The target is a helix-turn-helix DNA binding domain protein from unclassified Caudoviricetes.

Target sequence: MAPTESEIALSHTIDDYERRIGPGLRSARMVDSVIADLRHAIEHGRTDAALHLLASLDRSNQRVIEALKAPSRTI

Starting antibody Fv, numbered sequentially along each chain: VH: EVQLVESGAEVKKPGSSVKVSCKASGGTFSNVIITWVRQAPGQGLEWVGGFDTKKGTTNYAQKFQGRVTITADESTSTAYMELTSLTSEDTAVYYCARLNMNPKEYEIPWGQGTLVTVSS VL: DIQLTQSPSSLSASVGDRVTITCQASQDVYVMLNWYQQKPGKAPNLLIYDAFDLQTGVPSRFRGSGSGTDFTFTISSLQPEDIATYYCQQIQDGRWTFGQGTRLEIK

Modelled complex:
Amino acid sequence: MAPTESEIALSHTIDDYERRIGPGLRSARMVDSVIADLRHAIEHGRTDAALHLLASLDRSNQRVIEALKAPSRTI
Amino acid sequence: EVQLVESGAEVKKPGSSVKVSCKASGGTFSNVIITWVRQAPGQGLEWVGGFDTKKGTTNYAQKFQGRVTITADESTSTAYMELTSLTSEDTAVYYCARLNMNPKEYEIPWGQGTLVTVSS
Amino acid sequence: DIQLTQSPSSLSASVGDRVTITCQASQDVYVMLNWYQQKPGKAPNLLIYDAFDLQTGVPSRFRGSGSGTDFTFTISSLQPEDIATYYCQQIQDGRWTFGQGTRLEIK
């Protein structure tokens, strides 16, 4: 089944959007992974790992914040 | 900006010891981990050990346990690695590296490397 | 101690190619896995820390991903200056381990 012309146009629009905000969005998606690791480290009493993962989480969150502050490129 | 400068190249005989220094400038020597990594000619990176300046504790790779001592002098911002009972297999470039535990400044500067040659 | 196994050990690629290097850890290292670039006669240069975070000044063509035991390093469009050996590194419990390295050459 081939995509319609509308589906192709939407795909290009989504690709453009992801390119413009990609680093921030990717950082936000990585936040989930770090939270899971942090939870696991805390549950297993791995204090040094947990503190390291908290620092990684802070950096990922700051990158999301900075990406949301940056002006979007417009055509 | 932190810079790490290591001591000069050394030529040693088998059975002797070497002590390599690593001086930090442009940053604190507290609340960091100072580590040593070596690289034999044409080979990969091999962790030797490290010193946690906050806890005052050391960690050494198992293959070097008993032959290596890593120390630090906060007053001179200098770390040292001493390796004893040298063999030709210890010929390598020895790098120091520094991990800053500050989450906003996750940097790992490396020294320029110290070539230690062990030959009969 | 934690073992890191990189694949491949060496590869050749053309300028503009997508390059992928993998690193497998013998134990869970969370996201605490770094990637270095080393050029001949130079100290290793940190590119990516904690699996996916680019170090300041590193071009966006470099990318890392993974967590736990399986990690991937990607160069989206290979450049001539990317000729180097690449290493993964883990830092659990203050005990560092490096992968054996991947030598990257340009065709």
């Amino acid at each position: 089944m081939a995509p319609t012309e509308s589906e192709i146009a939407l795909s290009h629009t989504i690709d453009d959007y992801e390119r413009r905000i990609g680093p921030g969005l990717r950082s936000a998606r990585m936040v989930d992974s770090v939270i899971a690791d942090l939870r696991h480290a805390i549950e297993h009493g791995r204090t040094d790992a947990a503190l390291h993962l908290l620092a990684s989480l802070d950096r990922s969150n700051q990158r999301v914040i900075e990406a949301l502050k940056a002006p979007s490129r417009t055509i | 900006e932190v810079q790490l400068v290591e001591s000069g190249a050394e030529v040693k005989k088998p059975g002797s010891s070497v002590k390599v220094s690593c001086k930090a400038s442009g940053g604190t020597f507290s609340n960091v981990i100072i580590t040593w990594v070596r690289q034999a000619p044409g080979q990969g990176l091999e962790w030797v050990g490290g010193f946690d300046t906050k806890k005052g504790t050391t960690n050494y790779a198992q293959k070097f346990q008993g032959r290596v001592t890593i120390t630090a002098d906060e007053s001179t911002s200098t770390a040292y690695m001493e390796l004893t009972s040298l063999t030709s297999e210890d010929t390598a470039v020895y790098y120091c590296a520094r991990l800053n535990m500050n989450p906003k400044e996750y940097e790992i500067p490396w020294g320029q490397g110290t070539l230690v040659t062990v030959s009969s | 101690d934690i073992q890191l196994t990189q694949s491949p050990s060496s590869l050749s690629a053309s300028v503009g190619d997508r390059v992928t290097i993998t690193c497998q850890a013998s134990q869970d290292v969370y996201v605490m896995l770094n990637w270095y670039q080393q050029k001949p006669g130079k100290a290793p240069n940190l590119l990516i820390y904690d699996a996916f975070d680019l170090q300041t000044g590193v071009p966006s063509r470099f990318r890392g991903s993974g967590s736990g035991t399986d990690f991937t390093f990607t160069i989206s469009s290979l450049q001539p200056e990317d000729i180097a050996t690449y290493y993964c590194q883990q830092i659990q419990d203050g005990r560092w381990t490096f992968g054996q390295g991947t030598r990257l050459e340009i065709k």

All structures and outcomes here are computed predictions, untested by experiment.

Is binding to the target preserved in the VL Y30D + F52R variant?

Prediction: No, it is greatly reduced, and no reliable pose emerges. In the starting design, VL Tyr30 in CDR-L1 lies against target Asp37, His40, Ala41, Ala49 and Leu53, and hydrogen-bonds to target His40 and Arg46. VL Phe52 in CDR-L2 covers target Met30 and Val34. Putting charges in place of these rings probably spoils largely nonpolar packing, though their effects cannot be separated.

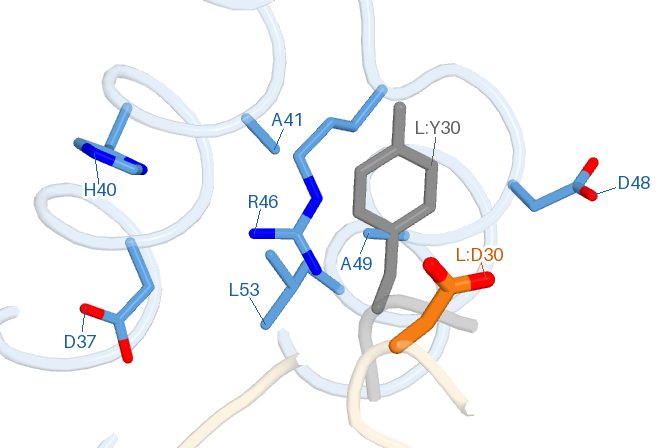
VL Y30D near target Asp37, His40, Ala41, Arg46, Ala49 and Leu53, with the old side chain gray, the new one orange and target residues blue. Dashes in these pictures mark polar contacts in a single prediction; some don't hold up in repeat predictions, and the text doesn't count them.

Would the VH Y106G + VL F52S variant bind better or worse than the starting design?

Prediction: Worse. VL Ser52 only grazes target Met30 and loses target Val34, plausibly because serine is too small and polar for that greasy patch. In CDR-H3, VH Tyr106 brushes target His52 and Arg59, and glycine keeps only a faint touch on the arginine.

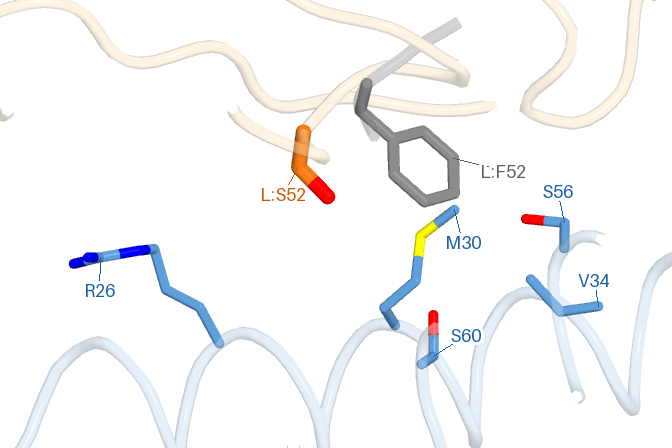
VL F52S with target Arg26, Met30, Val34, Ser56 and Ser60.

After VH K55E + VL M32N + VL D50T, does binding go down?

Prediction: Yes, steeply, leaving no dependable pose. VH Lys55 in CDR-H2 forms a salt bridge with target Asp48, which glutamate would tend to repel. VL Met32 in CDR-L1 nestles against target Ala49, His52 and Leu53, a poor setting for polar asparagine. VL Asp50 in CDR-L2 hydrogen-bonds to target His52 and pairs with target Arg59 through a charge that threonine lacks. Any of these could contribute.

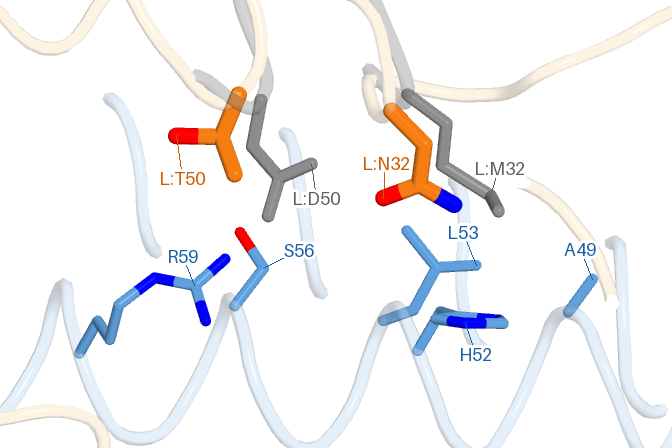
VL D50T and M32N with target Ala49, His52, Leu53, Ser56 and Arg59.

Say we engineer VH P103R + VL I91V into the binder. Gain, loss, or no real change?

Prediction: Loss. In CDR-H3, VH Arg103 rests on target Ala55 as the proline does, but may hold the loop less firmly. Shortening VL Ile91 in CDR-L3 removes a light contact with target His52. The salt bridge from VL Asp93 to target Arg46 also disappears.

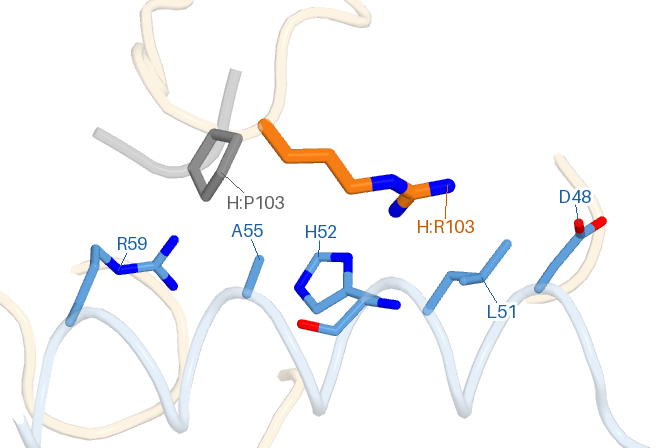
VH P103R with target Asp48, Leu51, His52, Ala55 and Arg59.

Suppose VH K104P + VL V31I + VL M32L are introduced. What happens to binding?

Prediction: It likely improves, and this variant becomes the best design so far. VH Lys104 has no stable contact, whereas proline meets target Gln62. Nearby, VH Pro103 reaches target Asp58, and VH Met101 and Glu105 gain backbone hydrogen bonds to target Arg59, suggesting a better-placed CDR-H3.

In CDR-L1, VL Ile31 packs against target Leu53, where valine touches target Val34 and makes a backbone hydrogen bond to target Asp37. VL Leu32 keeps methionine's partners with a less flexible side chain. The gain belongs to the combination, and comes although VL Asp50 lets go of target His52.

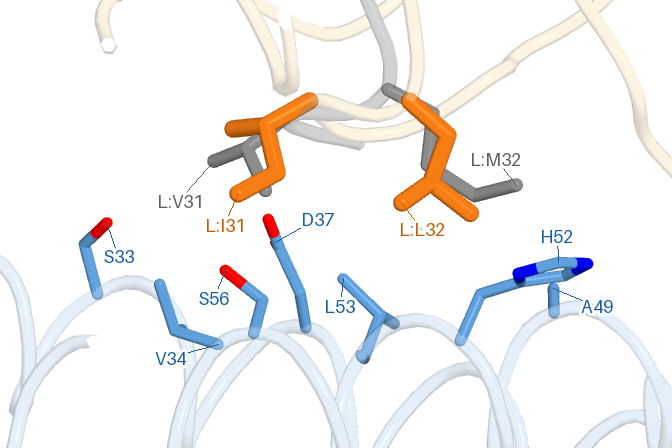
VL V31I and M32L with target Ser33, Val34, Asp37, Ala49, His52, Leu53 and Ser56.

Is binding preserved when VL D28S + L32W + G94L are added to this design?

Prediction: No, it falls sharply, and the binder has no convincing pose. Tryptophan may be too bulky for the space VL Leu32 fills against target Ala49, His52 and Leu53. VL Asp28 in CDR-L1 makes a backbone hydrogen bond to target Arg46, and VL Gly94 in CDR-L3 skims target Asp48, so replacing either could also disturb the fit.

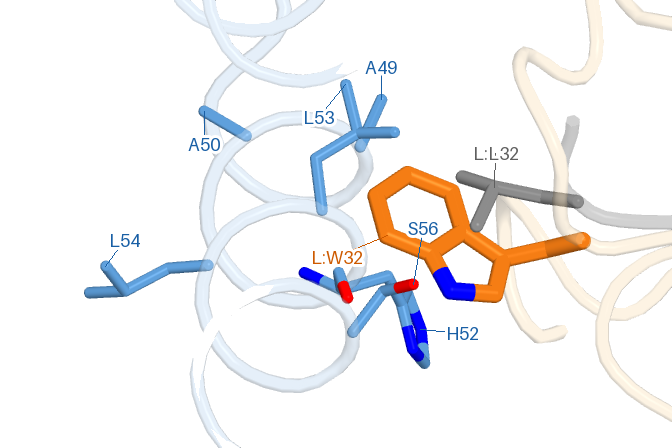
VL L32W, laid onto the earlier design's pose, with target Ala49, Ala50, His52, Leu53, Leu54 and Ser56.

Would the VH M101Q + P103K + E105W variant bind better or worse than the best design so far?

Prediction: Much worse. VH Met101 packs against target His52 and VH Pro103 against target Ala55 and Asp58, but their polar replacements find no lasting partner. VH Trp105 packs and hydrogen-bonds with target His52 in place of glutamate's backbone bond to target Arg59. The remodelled CDR-H3 seems to unsettle the light chain too, as VL Asp50, Ile91 and Gln92 lose contacts.

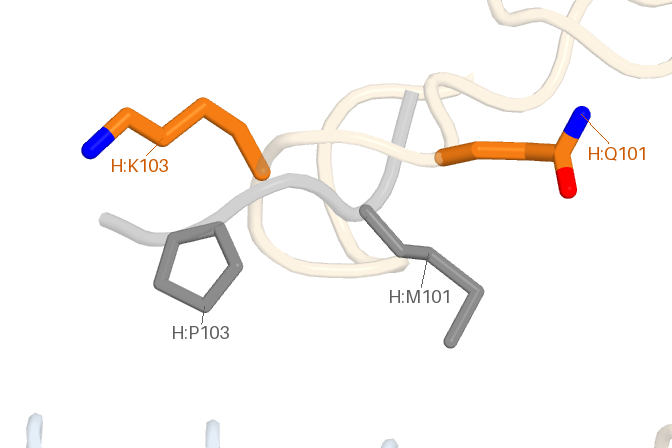
VH P103K and M101Q, with the old binder laid onto the new pose and no target residue close enough to draw.

Does binding drop after VH K55L + VL Q92A?

Prediction: No, it rises, making this the best design so far. VL Gln92 in CDR-L3 hydrogen-bonds to target Arg46, whereas alanine forms a backbone-to-backbone bond with target Ala49, perhaps because a small side chain lets the loop approach. VH Lys55 has no steady contact by this stage, nor does leucine, so the contacts do not explain its role. The pair improves the design despite the loss of the CDR-H3 backbone bonds to target Arg59.

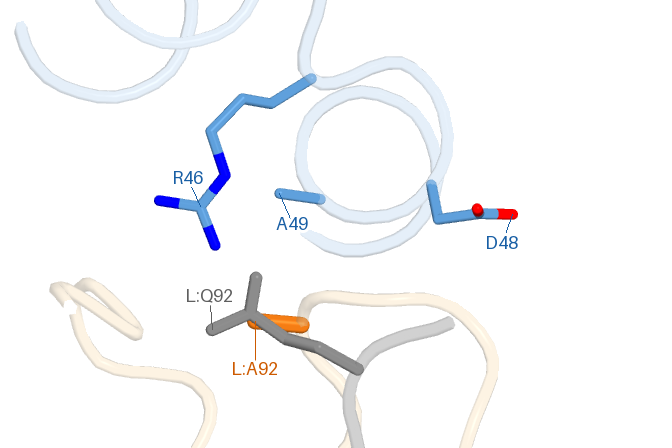
VL Q92A with target Arg46, Asp48 and Ala49.

Say we make VH Y106W + VL D28G + VL L32M. Gain, loss, or no real change?

Prediction: A large loss, with a shifted pose. VH Trp106 adds target His52 to tyrosine's contact with target Arg59, but VH Met101 loses that histidine. VL Met32 keeps leucine's partners, while VL Gly28 drops the backbone bond to target Arg46, possibly by loosening CDR-L1. The bonds from VL Asp50 to target Ser56 and VL Ala92 to target Ala49 also go.

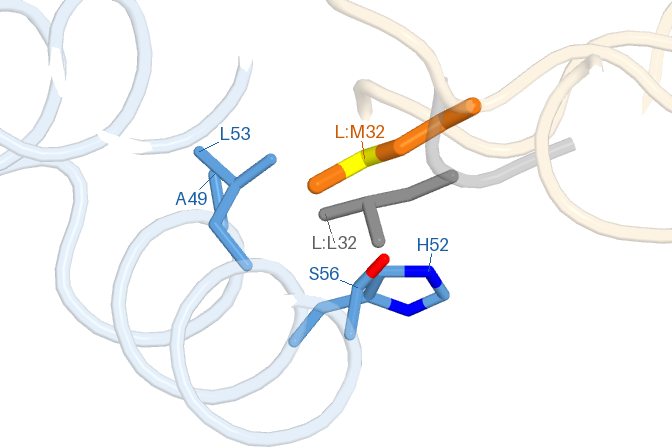
VL L32M with target Ala49, His52, Leu53 and Ser56.

Suppose VL Y30F + Y49E + G94A are introduced. What happens to binding?

Prediction: It probably weakens greatly. VL Phe30 keeps the ring's packing but, lacking a hydroxyl, loses tyrosine's hydrogen bonds to target His40 and the backbone of target Ala41. Framework position VL 49 trades a hydrogen bond with target Arg63 for a salt bridge with target Arg59, and VL Ala94 gains a backbone bond to target Asp48. The missing hydroxyl is a plausible cause, though it is not isolated.

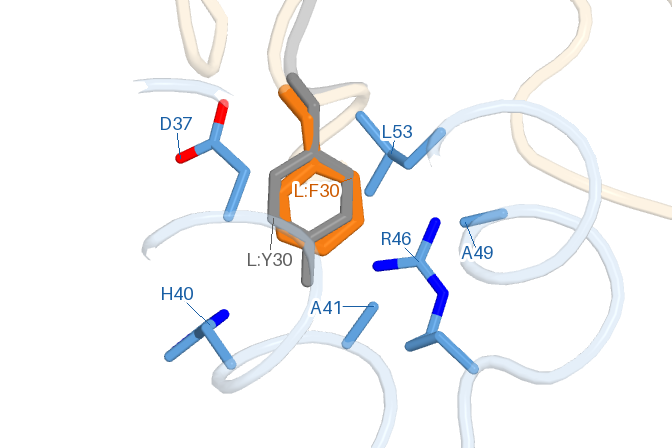
VL Y30F with target Asp37, His40, Ala41, Arg46, Ala49 and Leu53.

Is binding preserved in the VH D52G + K54I + P104K variant?

Prediction: Yes, essentially, and the best design so far stands. In CDR-H2, VH 52 stays clear of the target, while the previously unengaged VH 54 reaches target Leu51 as isoleucine. VH Leu55 now meets target Thr47 and Leu51. VH Lys104 gives up proline's faint contacts with target Arg59 and Gln62. These changes may be peripheral, or may cancel out.

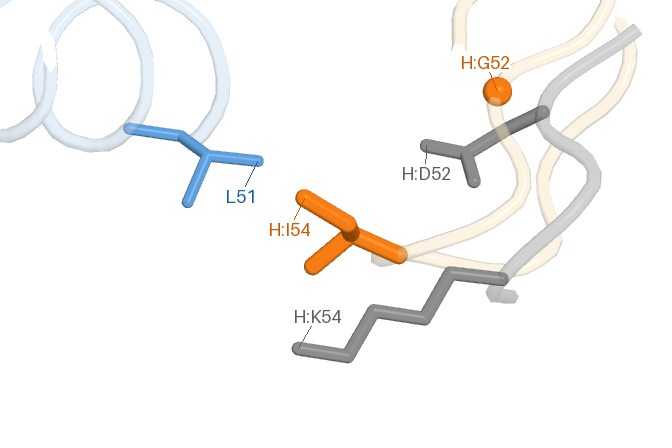
VH K54I and D52G near target Leu51, with the old binder laid onto the new pose.

Would the VL I31V + L32M variant bind better or worse than the best design so far?

Prediction: Far worse. Both replacements restore starting residues. VL Ile31 lightly touches target Val34, Asp37, Leu53 and Ser56, whereas valine packs against target Met30. VL Met32 again has leucine's partners, and CDR-H3 even regains bonds to target Arg59. The contacts do not explain the drop, but it suggests that the isoleucine and leucine, as a pair, fit this surface better.

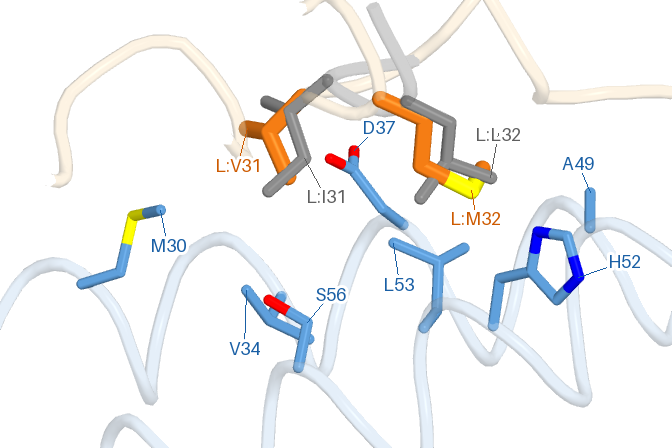
VL L32M and I31V with target Met30, Val34, Asp37, Ala49, His52, Leu53 and Ser56.

With VH S30K + M101L, does binding go down?

Prediction: No, it stays about level, and neither replacement is kept. VH 30 in CDR-H1 makes no steady contact as serine or lysine. VH Leu101 only brushes target His52 and Ala55, where methionine packs against the histidine, so close packing here appears dispensable.

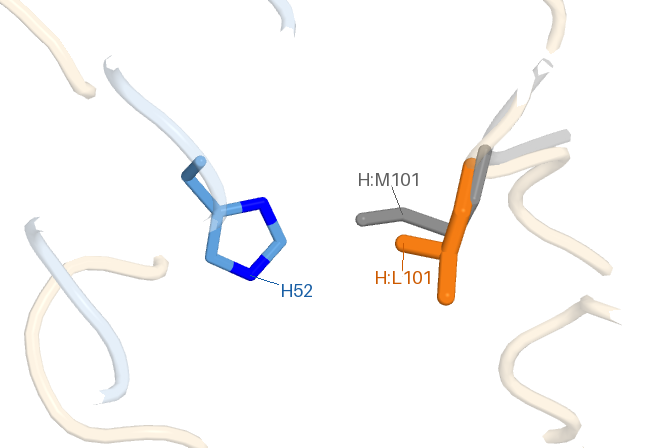
VH M101L beside target His52.

Say we introduce VH P104W + VL Y30L. Gain, loss, or no real change?

Prediction: A heavy loss. VH Trp104 packs against target Asp58 and Gln62, making more contact than proline. VL Leu30, however, only skims the area around target His40 and cannot make tyrosine's hydrogen bonds. Losing that broad polar ring is the likelier cause.

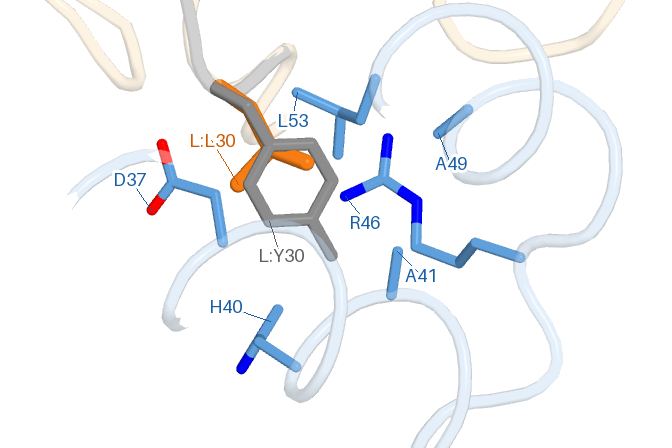
VL Y30L with target Asp37, His40, Ala41, Arg46, Ala49 and Leu53.

Suppose VH E105N + VL Y30W are introduced. What happens to binding?

Prediction: It probably becomes much weaker. VH Asn105 makes a backbone bond to target Arg59, which glutamate only grazes. VL Trp30 retains the packing and the hydrogen bond to target His40, but not the bond to the target Ala41 backbone, and VL Asp28 loses its bond to target Arg46. The larger ring may fit the site less exactly.

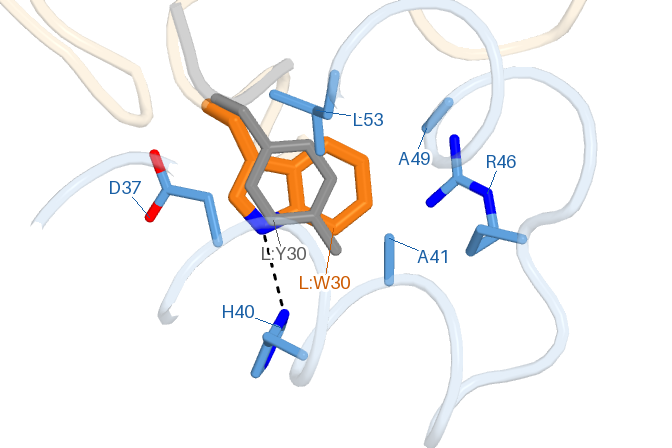
VL Y30W with target Asp37, His40, Ala41, Arg46, Ala49 and Leu53.

The best design overall carries VH K55L + K104P and VL V31I + M32L + Q92A, and is predicted to bind far better than the start, with a confidently modelled interface.

Final sequence: VH: EVQLVESGAEVKKPGSSVKVSCKASGGTFSNVIITWVRQAPGQGLEWVGGFDTKLGTTNYAQKFQGRVTITADESTSTAYMELTSLTSEDTAVYYCARLNMNPPEYEIPWGQGTLVTVSS VL: DIQLTQSPSSLSASVGDRVTITCQASQDVYILLNWYQQKPGKAPNLLIYDAFDLQTGVPSRFRGSGSGTDFTFTISSLQPEDIATYYCQQIADGRWTFGQGTRLEIK

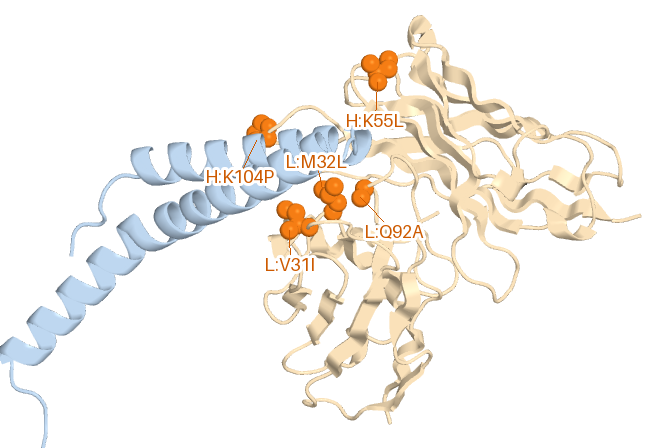
The whole final complex, with the target pale blue, the binder pale orange and side chains that differ from the start as orange spheres.

The predictions favor an interface carried mainly by the light chain, although every variant combines replacements, so single-position preferences are inferences. VL 30 calls for tyrosine, with its ring spread over the target's helical surface and its hydroxyl available to target His40 and the Ala41 backbone. Every variant replacing it fares far worse. Branched hydrophobic residues suit VL 31 and 32, with leucine against target Ala49, His52 and Leu53, and phenylalanine suits VL 52 beside target Met30.

Around this core, the models favor acidic VL Asp50 and Asp53 facing target Arg59 and Arg63, Ile91 and a small Ala92 in CDR-L3, and VL Asp28 holding its backbone bond to target Arg46. VH Pro103 and Tyr106 support the interface at target Asp58 and Arg59, while VH 30, 52 and 54 appear tolerant. The predictions argue against charged or small polar residues on the hydrophobic patches, tryptophan at VL 32, wholesale changes to CDR-H3, and giving up the CDR-L1 fit for extra contacts at the edge.